Side-chain substitutions in a minibinder against a DUF1844 domain-containing protein

A binder at this site must cover two kinds of surface at once: a helix with exposed, mostly nonpolar side chains, and flanking loops that mix prolines with polar groups. The target is a DUF1844 domain-containing protein from Acidobacteriota, and the binder is an 89-residue helical minibinder. All structures and binding outcomes here are computed predictions, not experimental measurements.

Target sequence: MSEHDHHLPPATFEFLVLSLRVQAEIHLGLYPAPDGATADINVARHTIDLLAVLQAKTKGNLSIEEQRLLDNTLTELRFRFVQASQASRPPQPAEHKPEEQTEPPAQAEPPASNG

Starting binder sequence: SSPEDIRRRRAERRALIRAIDVAEDGTAEEIREVIEEIRRVRAGAKRSHVRRILTIAEELLKKVLEAGEDGRQERERALQILWVLLLNL

Folding the sequences together gives this model.
Amino acid sequence: MSEHDHHLPPATFEFLVLSLRVQAEIHLGLYPAPDGATADINVARHTIDLLAVLQAKTKGNLSIEEQRLLDNTLTELRFRFVQASQASRPPQPAEHKPEEQTEPPAQAEPPASNG
Amino acid sequence: SSPEDIRRRRAERRALIRAIDVAEDGTAEEIREVIEEIRRVRAGAKRSHVRRILTIAEELLKKVLEAGEDGRQERERALQILWVLLLNL
């Protein structure tokens, strides 16, 4: 039928990571749902695990930009996974600021900027 | 697959393809037309997965409308996500 012609996304590692990121975000409930659809936390976890497999299997074979994208994607999805998991529990941390310093996100690491 | 399933899935894919086209370089009027198409197709969708995908597509296009003519970054974001949605429909 119709062709998208020349605007297809390139078949790149970045698009593969984006595809898994969007799938995880959908199942984390980060997009609006039309009929009260609930988050599928187990599917989200599985998708995040697939990204972690990609990270392990591609170690040493990614450009700096690809590695940053994958690392940032996993870090961000893991934060949102924790948030989604907490949303399924009674809300108590709102009164006791969650000041847990045992959860350092990206500290003590020099910025790995490369030109 | 039944002929009805084929027609339904074709309409669902068509709506997303149109969403990609108008997110890339559609006018506000064209975007509104595709939003209406998405709403109609979603109302007939049988699977919740498809309804969720179409709801996300509508919201992406609405954000492009809200960004206005200077919304190149919002269009690029919408395009990337819409392609993922189409490939996972």

Substitutions are always in the binder. Each trial is compared with the template, the best design so far, which changes only where stated.

Trial 1. R14F/T55M alters R14, which has no steady target contact in helix 1, and T55, which lies in helix 3 against target P32 and P34. Predicted binding is essentially unchanged. M55 meets target A33 and P34, binder I81 gains target Y31, and binder N88 loses its hydrogen bond to target Q23. These gains and losses may cancel.

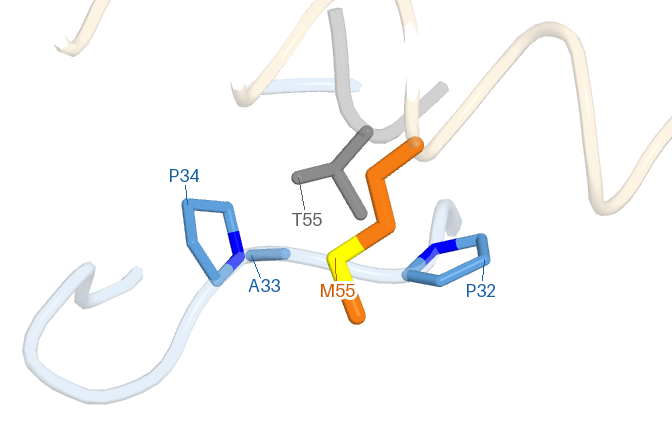
T55M beside target P32, A33 and P34, with the old side chain gray, the new one orange and target residues blue. The close-ups each come from a single predicted structure, whose polar contacts are dashed; the text counts only contacts that most of the models share.

Trial 2. E59R/L87V replaces E59, which rests on target P32, and L87, which contacts target F15 from helix 4. Predicted affinity decreases. The pose shifts, R59 only grazes target L30, Y31 and P32, and binder T55 loses P32. Valine is probably too short to reach target F15, although either substitution could be responsible.

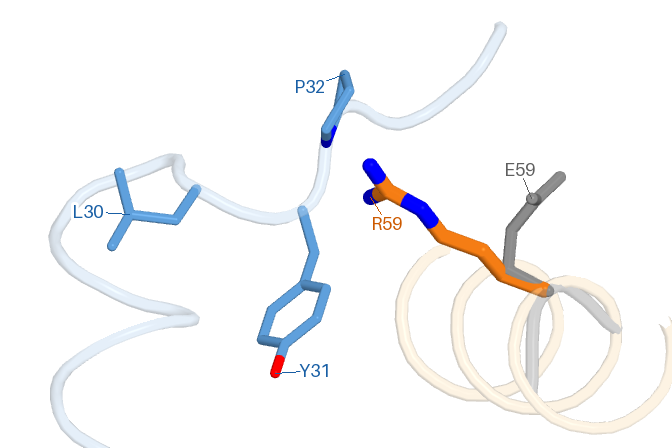
E59R near target L30, Y31 and P32, with the old binder superimposed on the new pose.

Trial 3. R77I/W83V changes helix 4, where R77 has no stable partner and W83 contacts target L8, P9 and F15 while hydrogen-bonding to the H7 backbone. The pair is predicted to be strongly deleterious. No reliable complex is obtained, plausibly because valine supplies neither the broad ring nor the side-chain hydrogen-bond donor of tryptophan.

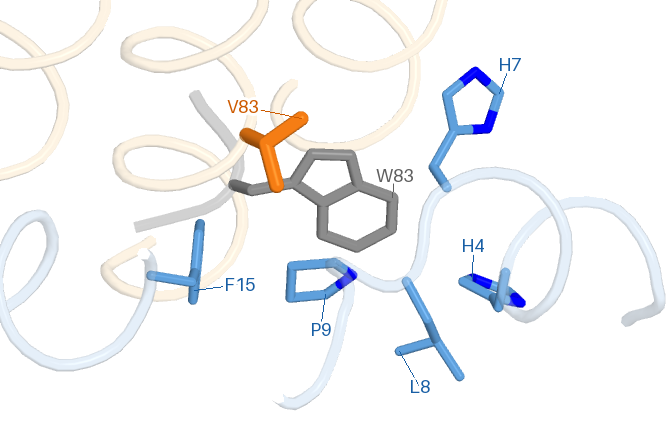
W83V with target H4, H7, L8, P9 and F15.

Trial 4. In E24N/I81M, the original glutamate hydrogen-bonds to target H7 and the isoleucine touches target V22. Predicted binding is reduced. In a shifted pose, N24 scarcely reaches target H7, M81 contacts target V22 and Y31, and binder E59 leaves target P32. The lost hydrogen bond or altered packing could account for the decline.

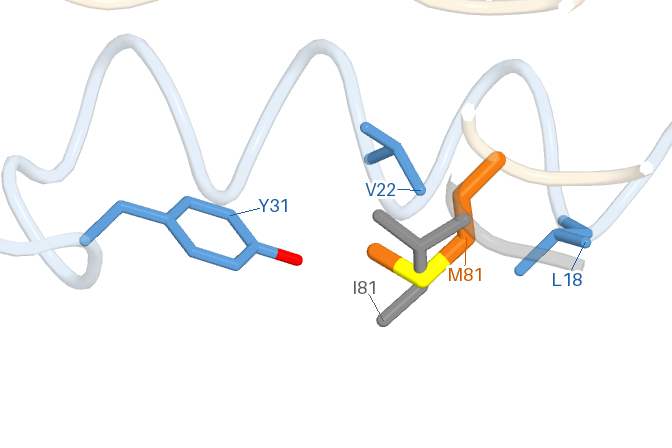
I81M with target L18, V22 and Y31.

Trial 5. E59R alone reverses the charge beside target P32. It is predicted to weaken binding. R59 lies against target Y31 instead, and binder T55 again loses P32, suggesting that arginine disturbs the seating of this loop even with binder L87 intact.

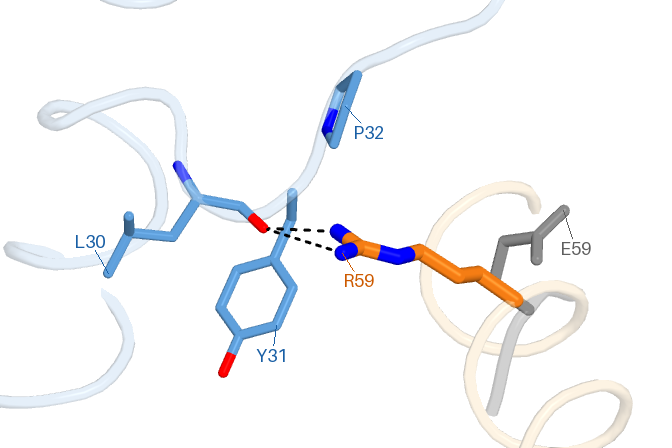
E59R with target L30, Y31 and P32.

Trial 6. S48H/V84F replaces S48, which lacks a steady contact, and V84, which nestles among target F15, L18, S19 and V22. Predicted affinity decreases sharply, and the binder cannot be placed with confidence. Phenylalanine probably overfills the space that valine occupies, though an effect of H48 is not excluded.

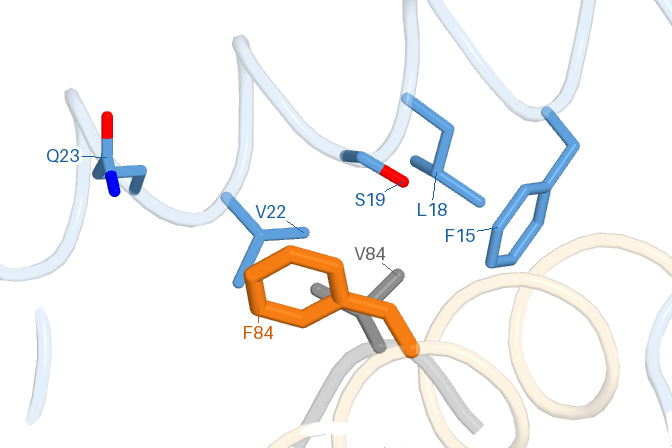
V84F with target F15, L18, S19, V22 and Q23.

Trial 7. S48E/L79V changes two residues with no persistent target contact. Predicted binding is improved, and this variant becomes the template. E48 lies against target A37, while V79 remains unengaged. The longer reach at position 48 is a likely explanation, but the substitutions are not tested separately.

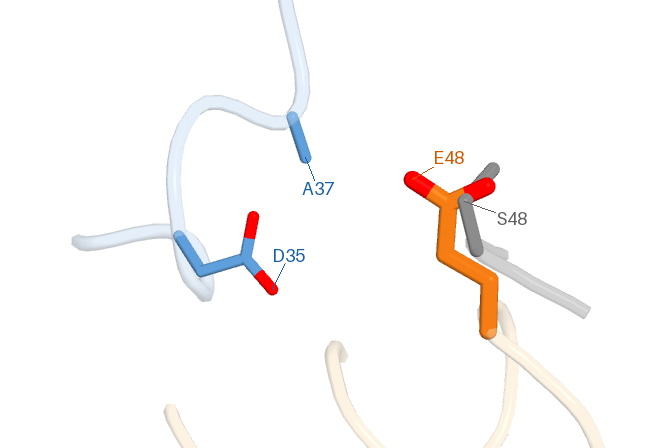
S48E with target D35 and A37.

Trial 8. R51W/Q80W introduces tryptophans where R51 touches target P34 and Q80 touches target L18. The variant is far inferior by the score. Both contacts persist and W80 adds target F15, but binder T55 loses target P32 and A33. The bulky rings may prevent helix 3 from settling against the loop.

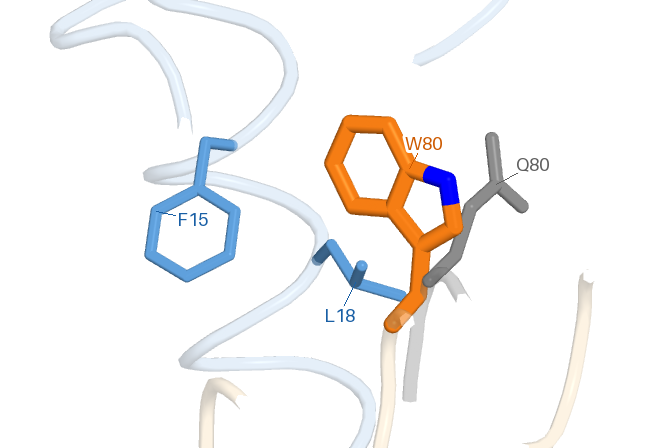
Q80W with target F15 and L18.

Trial 9. I56V shortens a side chain that contacts target I26 and Y31. The substitution is predicted to be neutral and is not retained. V56 keeps only Y31, so contact with I26 from this position appears dispensable.

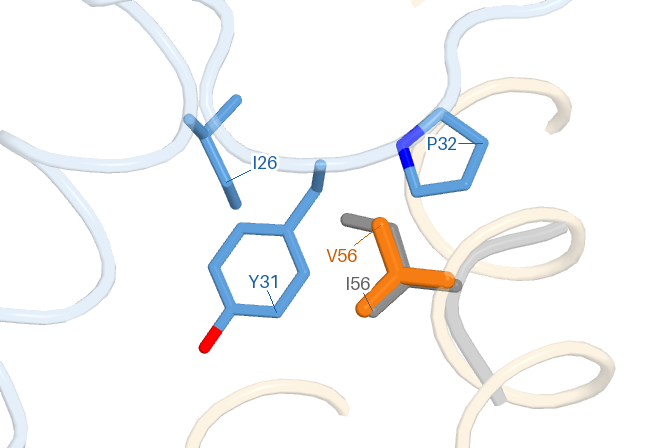
I56V with target I26, Y31 and P32.

Trial 10. T55R/I56M alters T55, now against target P32 and A33, and I56, against target I26 and Y31. Predicted binding is greatly reduced, with no dependable pose. Long, flexible side chains may fit poorly in place of these β-branched residues. Since methionine is tolerated at position 55 in trial 1, length there is unlikely to be the whole cause.

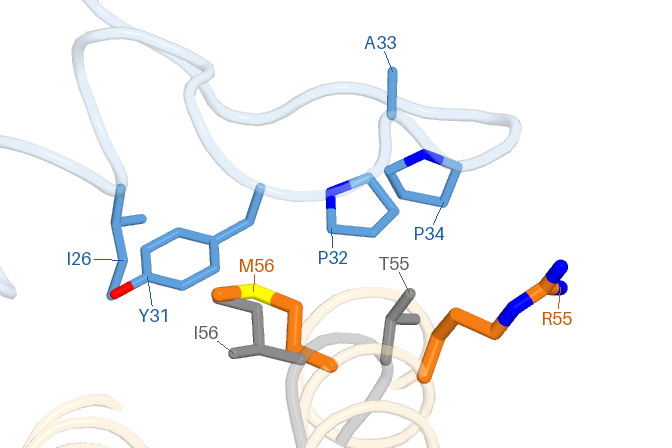
T55R/I56M with target I26, Y31, P32, A33 and P34.

Trial 11. I56K/L86Q replaces I56, the partner of target I26 and Y31, and L86, which has no regular target contact. The pair is predicted to weaken binding severely, and no credible binding mode emerges. Burying a lysine charge against nonpolar groups is probably costly, and Q86 might also disturb the binder's own fold.

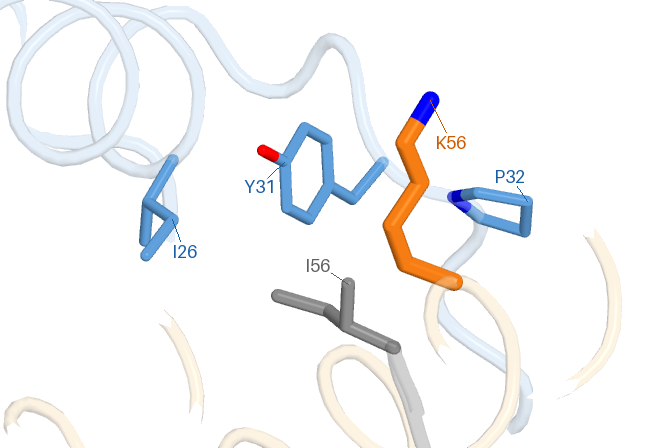
I56K with target I26, Y31 and P32.

Trial 12. I53Y places an aromatic ring at a helix 3 position that has no steady target partner. Predicted affinity increases, and Y53 joins the template. The tyrosine reaches target I26, apparently covering nonpolar surface beyond the range of the shorter isoleucine.

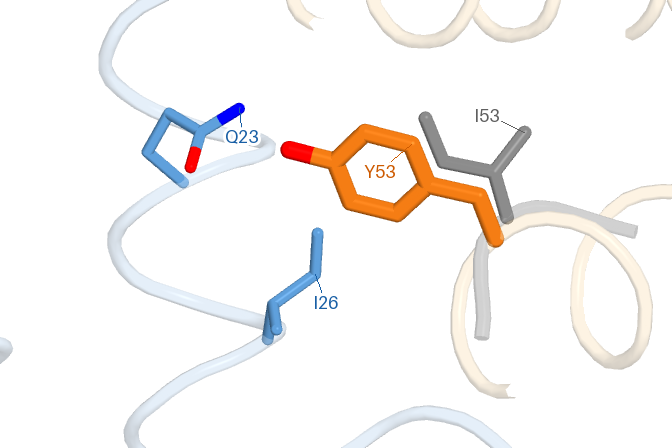
I53Y with target Q23 and I26.

Trial 13. N88R lengthens a residue that now only brushes target Q23. Predicted binding is about the same, and N88 stays. R88 rests against Q23 and hydrogen-bonds to both it and target S19. The cost of desolvating and ordering arginine may offset these bonds.

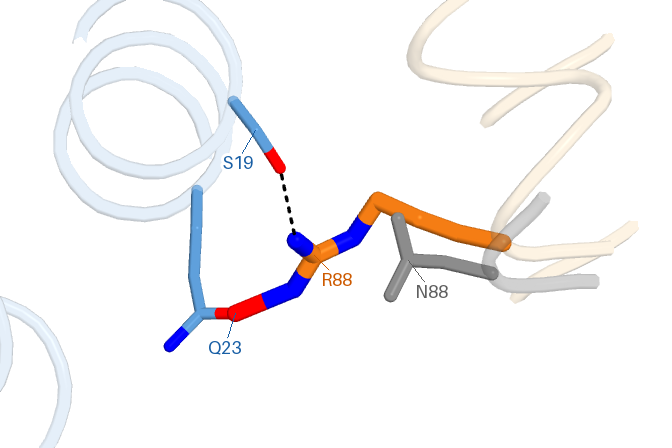
N88R with target S19 and Q23.

Trial 14. E48I/E59Y removes two glutamates, the first now skimming target G36, A37 and T38 and the second touching target P32. The pair is predicted to be beneficial and is carried forward. I48 settles against target G36 and A37, Y59 contacts target Y31 and P32, and binder T55 gains target P34. Uncharged packing surfaces seem to suit this largely nonpolar loop, although the share of each substitution is unknown.

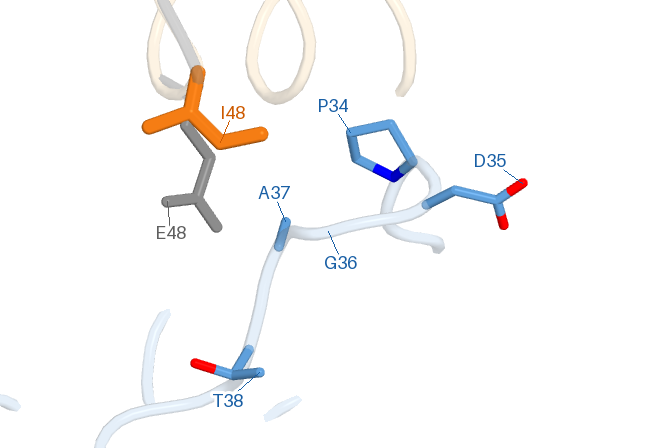
E48I with target P34, D35, G36, A37 and T38.

Trial 15. R52L/Y59V replaces R52, which contacts target I26 and P34 and hydrogen-bonds to the T38 backbone, and Y59, which covers target Y31 and P32. Predicted affinity decreases steeply. L52 touches I26 and T38 without the hydrogen bond, V59 keeps only P32, and binder T55 loses target A33. The loop probably loses support at both ends.

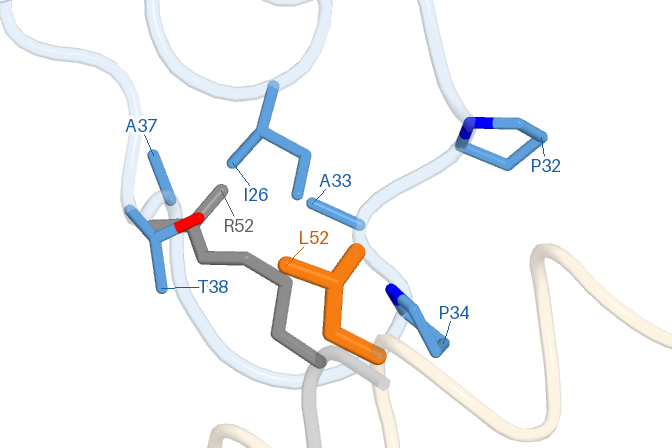
R52L with target I26, P32, A33, P34, A37 and T38.

Trial 16. Y59E/W83N exchanges two aromatic residues, the tyrosine against target Y31 and P32 and the tryptophan against target H6, H7, L8, P9 and F15. The variant is inferior by the score. E59 retains only P32, and N83 only P9 and F15, so reduced coverage of both target loops is the likely cause.

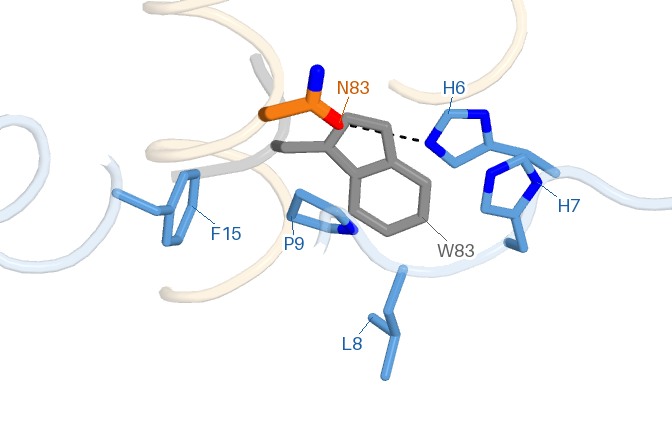
W83N with target H6, H7, L8, P9 and F15.

Trial 17. D21M/N88H alters two positions without stable target contacts in the current template. The pair is predicted to be neutral and is not kept. M21 finds no lasting partner and H88 only grazes target S19, consistent with both lying at the margin of the interface.

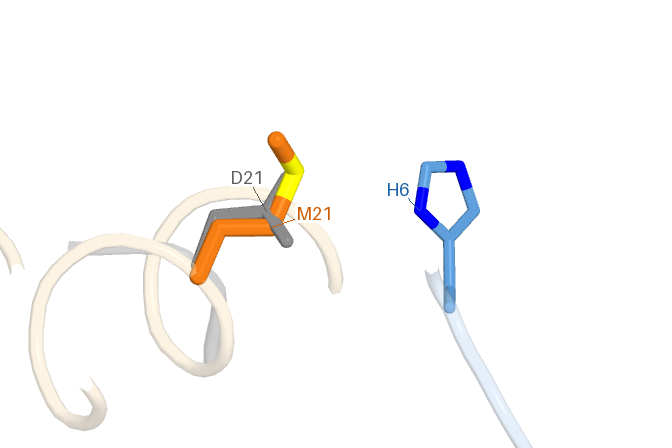
D21M with target H6.

The best design is the variant from trial 14, which carries S48I/I53Y/E59Y/L79V relative to the start. It is far superior to the start by the score, and its interface is predicted with confidence.

Final binder sequence: SSPEDIRRRRAERRALIRAIDVAEDGTAEEIREVIEEIRRVRAGAKRIHVRRYLTIAEYLLKKVLEAGEDGRQERERAVQILWVLLLNL

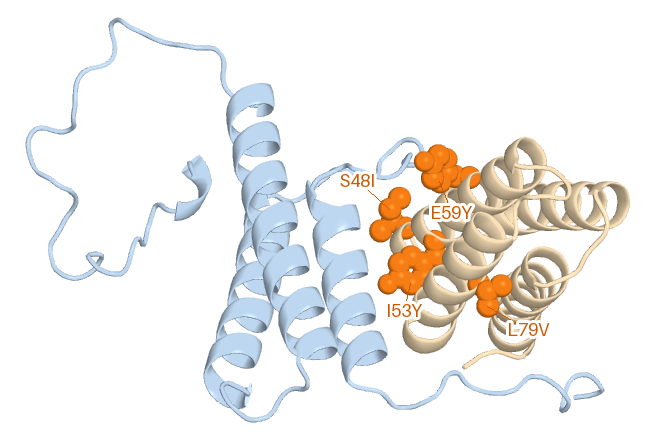
The final complex, with the target pale blue, the binder pale orange and side chains that differ from the start as orange spheres.

On binder helix 4, the predictions favor a large aromatic residue at 83 against the target's H6–P9 loop and F15, and a compact nonpolar residue at 84 against the target helix. Binder Q80, I81 and L87 complete this face. On helix 3, they favor lining the target's Y31–T38 loop with isoleucine at 48, a branched nonpolar residue at 56 and tyrosine at 59, supported by binder R51 and T55, with arginine at 52 bonding to the loop backbone. Tyrosine is also favored at 53, where it first contacts target I26 and, in the final model, hydrogen-bonds to target Q23.

The predictions disfavor arginine at binder position 59. On the less direct evidence of paired substitutions, they also disfavor positive charge at 55 or 56, smaller residues at 52 or 83, and bulky rings at 51, 80 or 84. Extra hydrogen bonds from position 88 bring no predicted gain.